# Mutations in an antibody Fv designed against CutA

The target was the divalent-cation tolerance protein CutA from Desulfatiglans sp.

Target sequence: MTEYIQVFSSVVNLETAEKIGESVIEKKLAAIVQITGPVKSMYMWNGRLLKGEDWRIVMKTTREQYQKLEAEIKRLHPYGVPEILAMPVLEGNRDYLNWINKELG

Starting Fv, with VH and VL each numbered sequentially: VH: QVQLQQPGAELVKPGASVRLSCKASGYTFTNVLFYWVRQRPGQGLQSIGGIFRNDEDTNFNERFKTKATLTVDKSSSIAYLQLNSLTSEDSAVYYCTRYDISPGPDDRAYWGQGTLVTVSA VL: DIQMTQTTSSLSASLGDRVTISCRASQDVYNYLNWYQQKPDGTVKLLIYYADTLASGVSSRFSGSGSGTDYSLTIKNLEQEDIATYFCQQMFLGKSTFGGGTKLEIK

Co-folded model of the target and the binder:
Amino acid sequence: MTEYIQVFSSVVNLETAEKIGESVIEKKLAAIVQITGPVKSMYMWNGRLLKGEDWRIVMKTTREQYQKLEAEIKRLHPYGVPEILAMPVLEGNRDYLNWINKELG
Amino acid sequence: QVQLQQPGAELVKPGASVRLSCKASGYTFTNVLFYWVRQRPGQGLQSIGGIFRNDEDTNFNERFKTKATLTVDKSSSIAYLQLNSLTSEDSAVYYCTRYDISPGPDDRAYWGQGTLVTVSA
Amino acid sequence: DIQMTQTTSSLSASLGDRVTISCRASQDVYNYLNWYQQKPDGTVKLLIYYADTLASGVSSRFSGSGSGTDYSLTIKNLEQEDIATYFCQQMFLGKSTFGGGTKLEIK
């Protein structure tokens, strides 16, 4: 049974998001990549609230592809510990899910 | 990798000002802290102050509050330290440092080779 | 400014030894405490950040510990390349101060 997932990452700018998106699509590691931004980010560092902007990348793929997808994102990502999180697709339009599977290598 | 390029030496006269540059090469982060450290001959490391690249917020160690000014040029990735009213006590090596901050456990620090500032009449 | 004190200014040890370098802060720095190595040629390298987290690419012979105002750096199985001056740095709220340094020499 094919296990479908959405994988999330974030990067510092649109150019880097597009570079990652193009590569993972061209290598058939994801069927579609959606890029949203800029988004505001906030986090604590050394007792200080930091604020920034980043670009969110959403990739639709299968669990079988996850390890190769993660490796390719890490290869292109500027951070040493990048956000890469997979969430399961519990249910979906069957024809859309079939298309995702057919687009992967 | 990130590399920080600083001029090797500056010779200045007492009472003058100097502006030290630090050019960062390599990838760009959203949240980067540039801070400057001086080291007098035979002495330890002494923080001058820091500037956050993103919002250009600055802090200074008390001793340097009126002596130093920090700026950053985001488009060229150059950080600047200006020192005013130089005396022989300001003769030191001035290091540029860059502390890269990302969400998650991956703090990184980069140091330039330092600029030798000599204050001589 | 938060004062950082390294009471030992120089330390002499033999190859293979274990050494511990201490650092004390004038107030709680909430583990925002880094350790740096400065080689004799002036090159500076981050070893430990957040009191006990090993920086990327740094040998596991180095370790950090402590909390509150008291912190330490431990170097085990000393090697010739460990000849350097070691500095603690607090970075609470992004405002840096350094300890006076501890110069390590190998007999």

Every structure and every statement about binding here came from computation rather than experiment.

## VH N54D/D55P/D107A/R108Y

The model suggested that VH N54D/D55P/D107A/R108Y left affinity far lower than that of the starting template. In the template, VH N54 hydrogen-bonded to the backbone of target K51, VH D55 formed a salt bridge with target R48, and VH D107 hydrogen-bonded to target W45. The mutant could not be placed reliably, so the responsible mutation remained unknown.

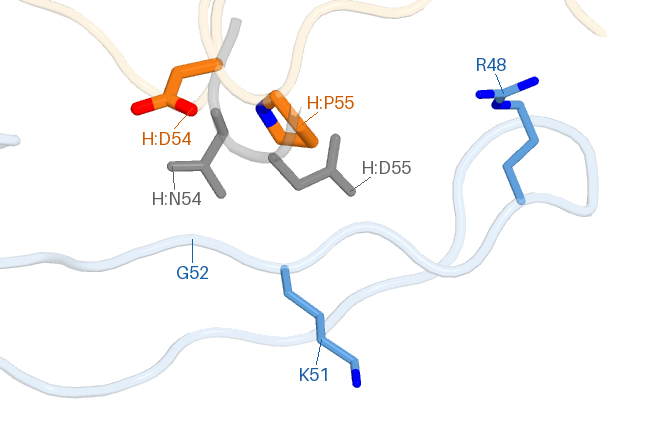
VH N54D/D55P near target R48 and K51, with old side chains gray, new ones orange and target residues blue. The close-ups each come from a single predicted structure, whose polar contacts are dashed; the discussion ignores those that don't recur across predictions.

## VH T30D/N31S/R108S

VH T30D/N31S/R108S made predicted binding about the same, and the template was kept. In CDR-H1, VH D30 lost threonine's packing on target G52, while the shorter VH S31 gave up a hydrogen bond to target Y43. The VH D55 salt bridge also disappeared. VH F29 gained contact with target P78, possibly compensating.

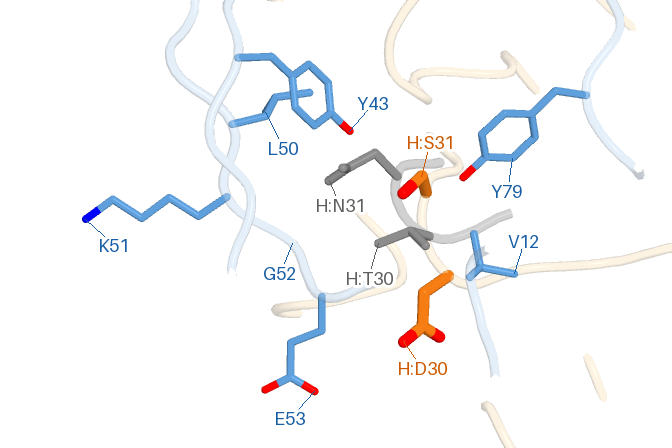
VH T30D/N31S near target Y43, L50 and G52.

## VH S102E with VL M91W/F92Y/L93A

The main effect of VH S102E with VL M91W/F92Y/L93A was a weaker modelled interaction. In CDR-H3, VH E102 gained a hydrogen bond to the backbone of target G80 while VH D106 lost its own, suggesting an exchange with little benefit. VL W91 preserved methionine's contacts, but the small VL A93 no longer reached target G47.

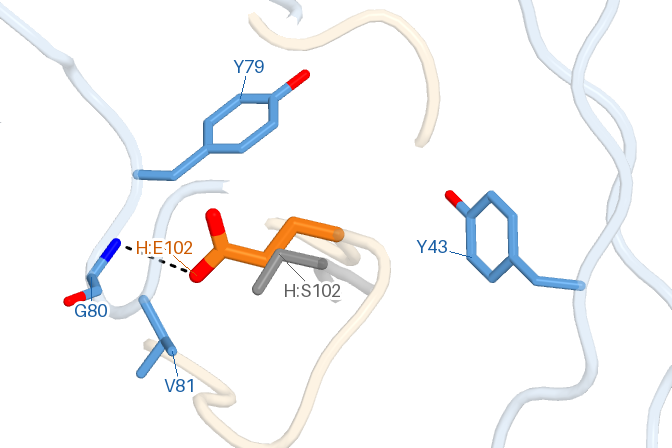
VH S102E near target Y79 and G80.

## VH N31S/D55W/I101F

The model put the affinity of VH N31S/D55W/I101F far below the template's, and found no dependable pose. VH N31S had been tolerated earlier, so suspicion fell on the aromatics. Tryptophan could not pair ionically with target R48, and phenylalanine may have crowded the space where VH I101 had lain against target W45 and L50.

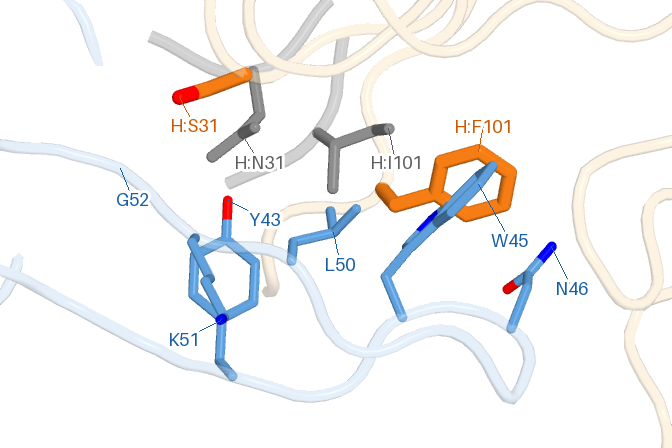
VH N31S/I101F laid onto the template's pose, near target Y43, W45 and L50.

## VH T30V/F52L with VL F92I

VH T30V/F52L with VL F92I made no appreciable difference to computed binding and was not retained. VH V30 added hydrophobic contact with target V12. In CDR-H2, VH L52 only grazed target R48 and L50, where phenylalanine had packed against both and target W45. Gain and loss may have cancelled.

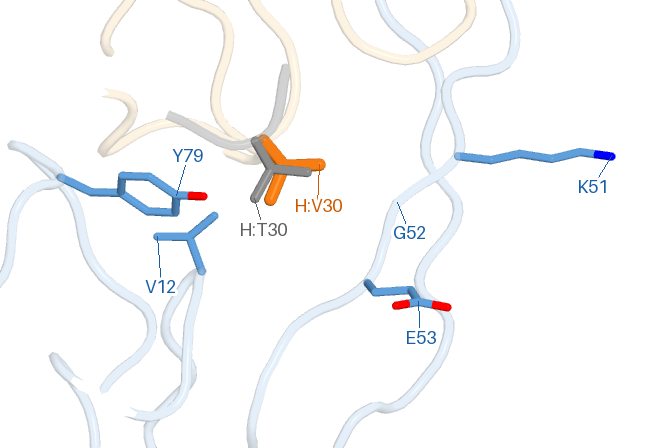
VH T30V near target V12 and G52.

## VH T28V/F29I/N31V/P103V

The notable result for VH T28V/F29I/N31V/P103V was a weakened predicted interaction. VH I29 lost most of phenylalanine's packing on target Y79, and VH V31 lacked a polar side chain to bond with target Y43. The bond from VH N54 to target K51 also went, suggesting a looser fit overall.

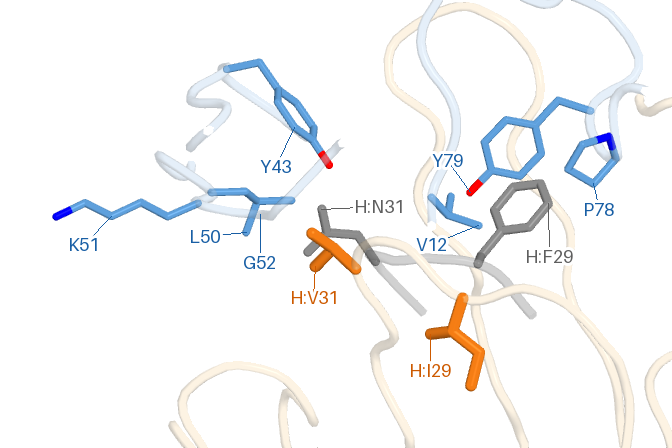
VH F29I/N31V near target Y43, L50 and Y79.

## VH T28S/F52L/P105S with VL Y32T

The model suggested that VH T28S/F52L/P105S with VL Y32T lowered affinity. VH L52 retained only target R48, and VH S105 lost proline's packing on target V81, although VH G104 gained a backbone hydrogen bond there. VH F52L had appeared in a neutral mutant, so accumulated losses, including the VH D55 salt bridge, seemed the likelier cause.

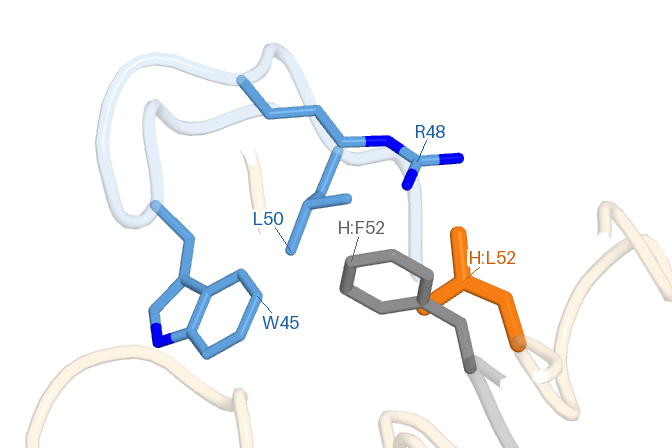
VH F52L near target W45, R48 and L50.

## VH Y27W/S102P/P103A with VL Y30G

VH Y27W/S102P/P103A with VL Y30G made predicted binding stronger, and this mutant became the template. VH P102 and VH A103 preserved packing on target Y79 and Y43, respectively. VH W27 lost steady contact with target P78, and VL position 30 had none before or after. These contacts did not explain the gain; moving the proline may have favored CDR-H3's bound shape.

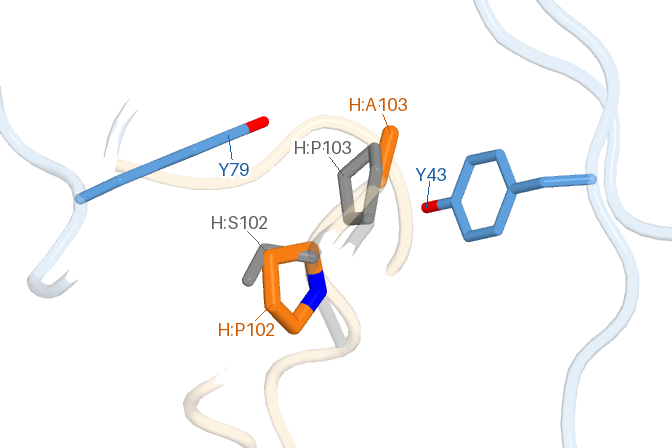
VH S102P/P103A near target Y43 and Y79.

## VH L33Y/Y99H/P102E with VL L93Y

The chief consequence of VH L33Y/Y99H/P102E with VL L93Y was a much weaker computed interaction than the new template's. VH Y33 and VH E102 added hydrogen bonds to target R48 and G80, respectively. However, VH F52 lost target W45, VH N31 lost target L50, and VL Y93 lost leucine's contact with target R48. The new polar bonds apparently did not repay the disturbed packing.

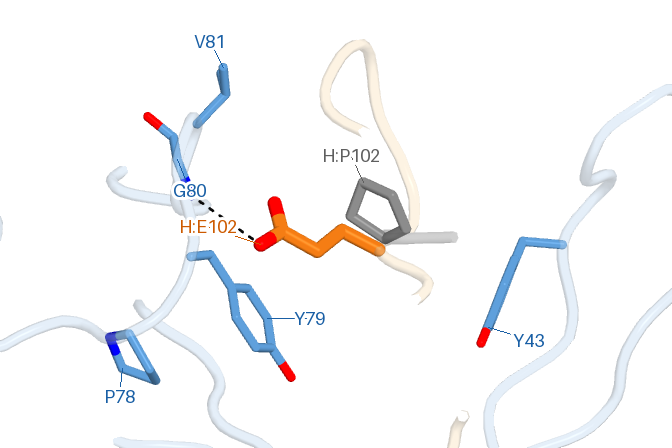
VH P102E near target Y79 and G80.

## VH T30P/L33H/N54Q/P102F

According to the model, VH T30P/L33H/N54Q/P102F left affinity lower than before. In this template, VH T30 hydrogen-bonded to target D54 and the backbone of target E53; proline, which cannot donate such bonds, rested on target V12 instead. The longer VH Q54 lost the bond to target K51, and VH I101 lost its backbone bond to target Y43.

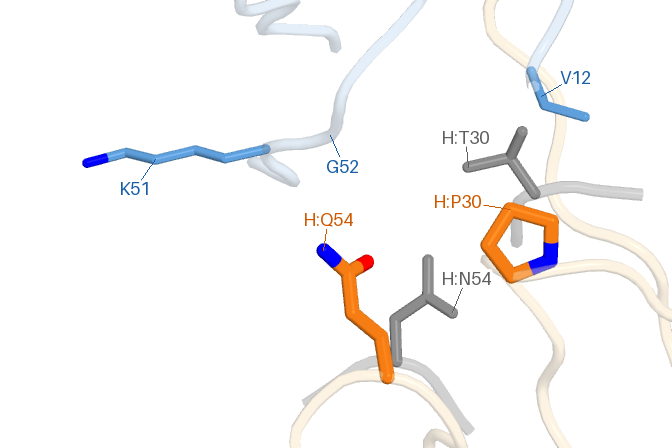
VH T30P/N54Q near target V12, K51 and G52, with the old binder laid onto the new pose.

## VH F52Y/D106G with VL G94Y

VH F52Y/D106G with VL G94Y made modelled binding far weaker. VL Y94 gained packing and hydrogen bonds with target W45 and R48, but VH Y52 lost contact with that tryptophan and VH D107 lost its bond to it. VH G106, lacking a side chain, scarcely reached target G80 and V81, which probably added to the cost.

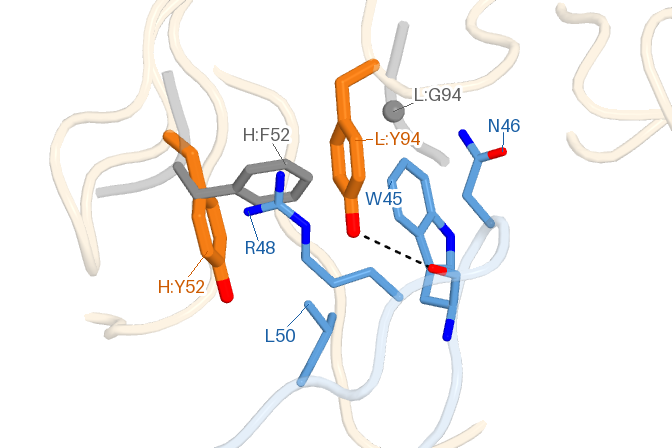
VH F52Y and VL G94Y near target W45, R48 and L50.

## VH L33G with VL Y32F/L93D

What stood out for VH L33G with VL Y32F/L93D was a weaker predicted interaction. VH G33 gave up leucine's packing on target W45. VL D93 kept its backbone bond to target N46 but no longer packed on target G47 and R48, while VL F32 preserved tyrosine's contacts. Removing both leucines plausibly left this region underpacked.

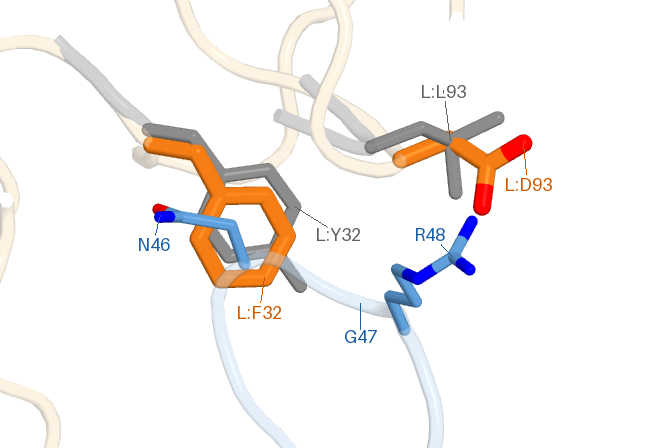
VL Y32F/L93D near target N46, G47 and R48.

## VH T30H/F52W/D106I with VL F92Q

The model indicated that VH T30H/F52W/D106I with VL F92Q greatly reduced affinity. VH H30 lost threonine's hydrogen bonds, and VH I106 left target G80 and V81 for target W45. VH W52 kept phenylalanine's partners, but the bonds from VH D107 to target W45 and from VL M91 to target N46 disappeared, perhaps through crowding.

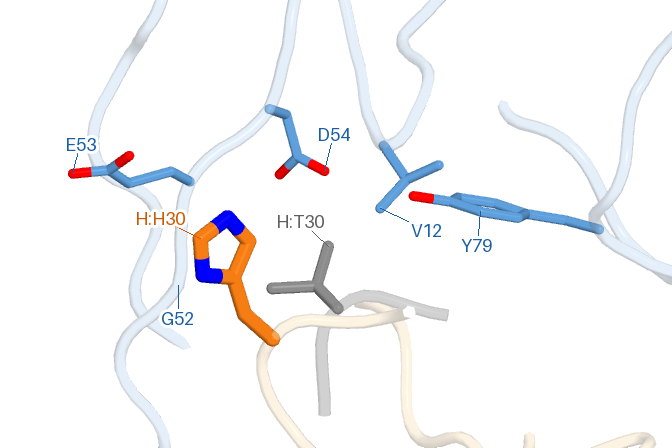
VH T30H near target G52, E53 and D54.

## VH T30K/A103K with VL Y32L/G94L

VH T30K/A103K with VL Y32L/G94L was expected to make binding much weaker. VH K103 formed a salt bridge with target D54, while VH K30 abandoned that residue for target V12. VL L32 lost target G47, VL L94 made no lasting contact, and VL L93 lost its backbone bond to target N46. The new charge pair apparently could not offset these losses.

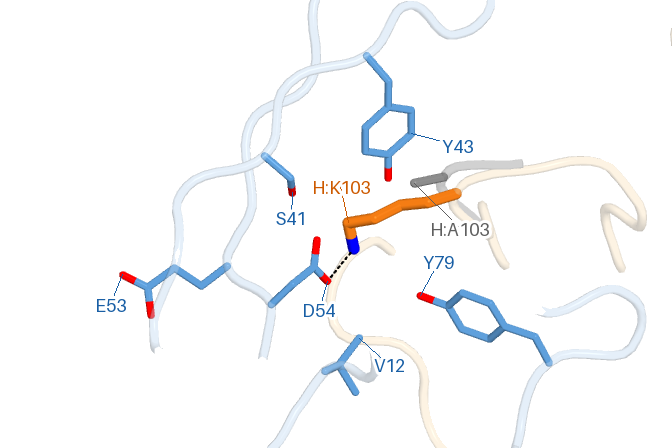
VH A103K near target S41, Y43 and D54.

## VH D106F/D107K with VL N31K

The key result for VH D106F/D107K with VL N31K was a stronger predicted interaction, making it the new template. VH F106 traded aspartate's hydrogen bond for packing across target Y79, G80 and V81, a patch plausibly suited to an aromatic ring. VH K107 lost the bond to target W45, and VL K31 made no steady contact. VH R108 and VL Y32 gained bonds to the backbones of target P78 and N46, respectively. No mutation could be credited alone.

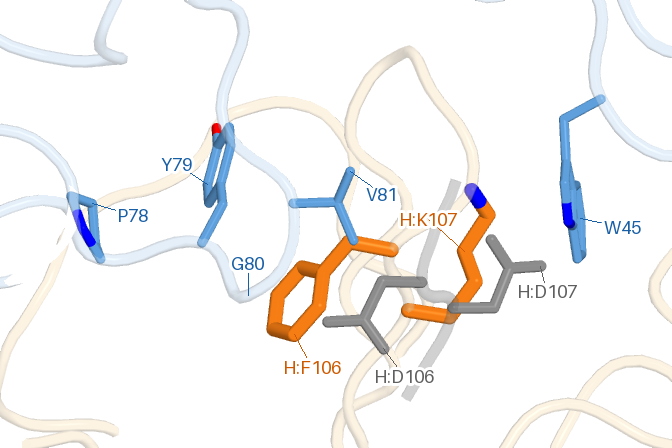
VH D106F/D107K near target W45, Y79, G80 and V81.

## The final design and the preferences of CutA

The best design carried VH Y27W/S102P/P103A/D106F/D107K and VL Y30G/N31K. It had a confidently modelled interface and was predicted to bind far better than the starting Fv.

Final sequence: VH: QVQLQQPGAELVKPGASVRLSCKASGWTFTNVLFYWVRQRPGQGLQSIGGIFRNDEDTNFNERFKTKATLTVDKSSSIAYLQLNSLTSEDSAVYYCTRYDIPAGPFKRAYWGQGTLVTVSA VL: DIQMTQTTSSLSASLGDRVTISCRASQDVGKYLNWYQQKPDGTVKLLIYYADTLASGVSSRFSGSGSGTDYSLTIKNLEQEDIATYFCQQMFLGKSTFGGGTKLEIK

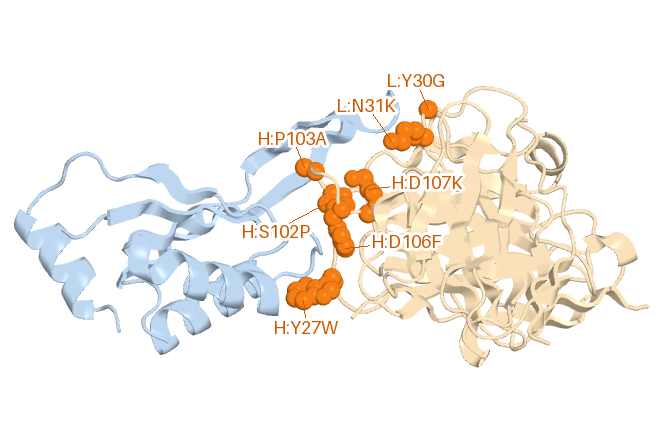
The final complex, with CutA pale blue, the Fv pale orange and mutated side chains as orange spheres.

The predictions favored nonpolar coverage of the target's P78–V81 loop by aromatic VH W27, F29 and F106 and compact VH P102 and P105. Around target Y43, W45 and L50, they favored hydrophobic VH L33, F52, Y99 and I101, with a small VH A103. Polar contacts completed the interface: VH N31 with target Y43, VH N54 with target K51, acidic VH D55 and D57 with target R48, and VL Y32 and the CDR-L3 backbone with target N46.

The predictions disfavored mutants carrying glutamate at VH 102, larger rings at VH 52, bulk at VL 94, or replacements for leucine at VH 33 and VL 93, although none of these was tested alone. Added hydrogen bonds or salt bridges were best avoided where they came at the expense of existing packing.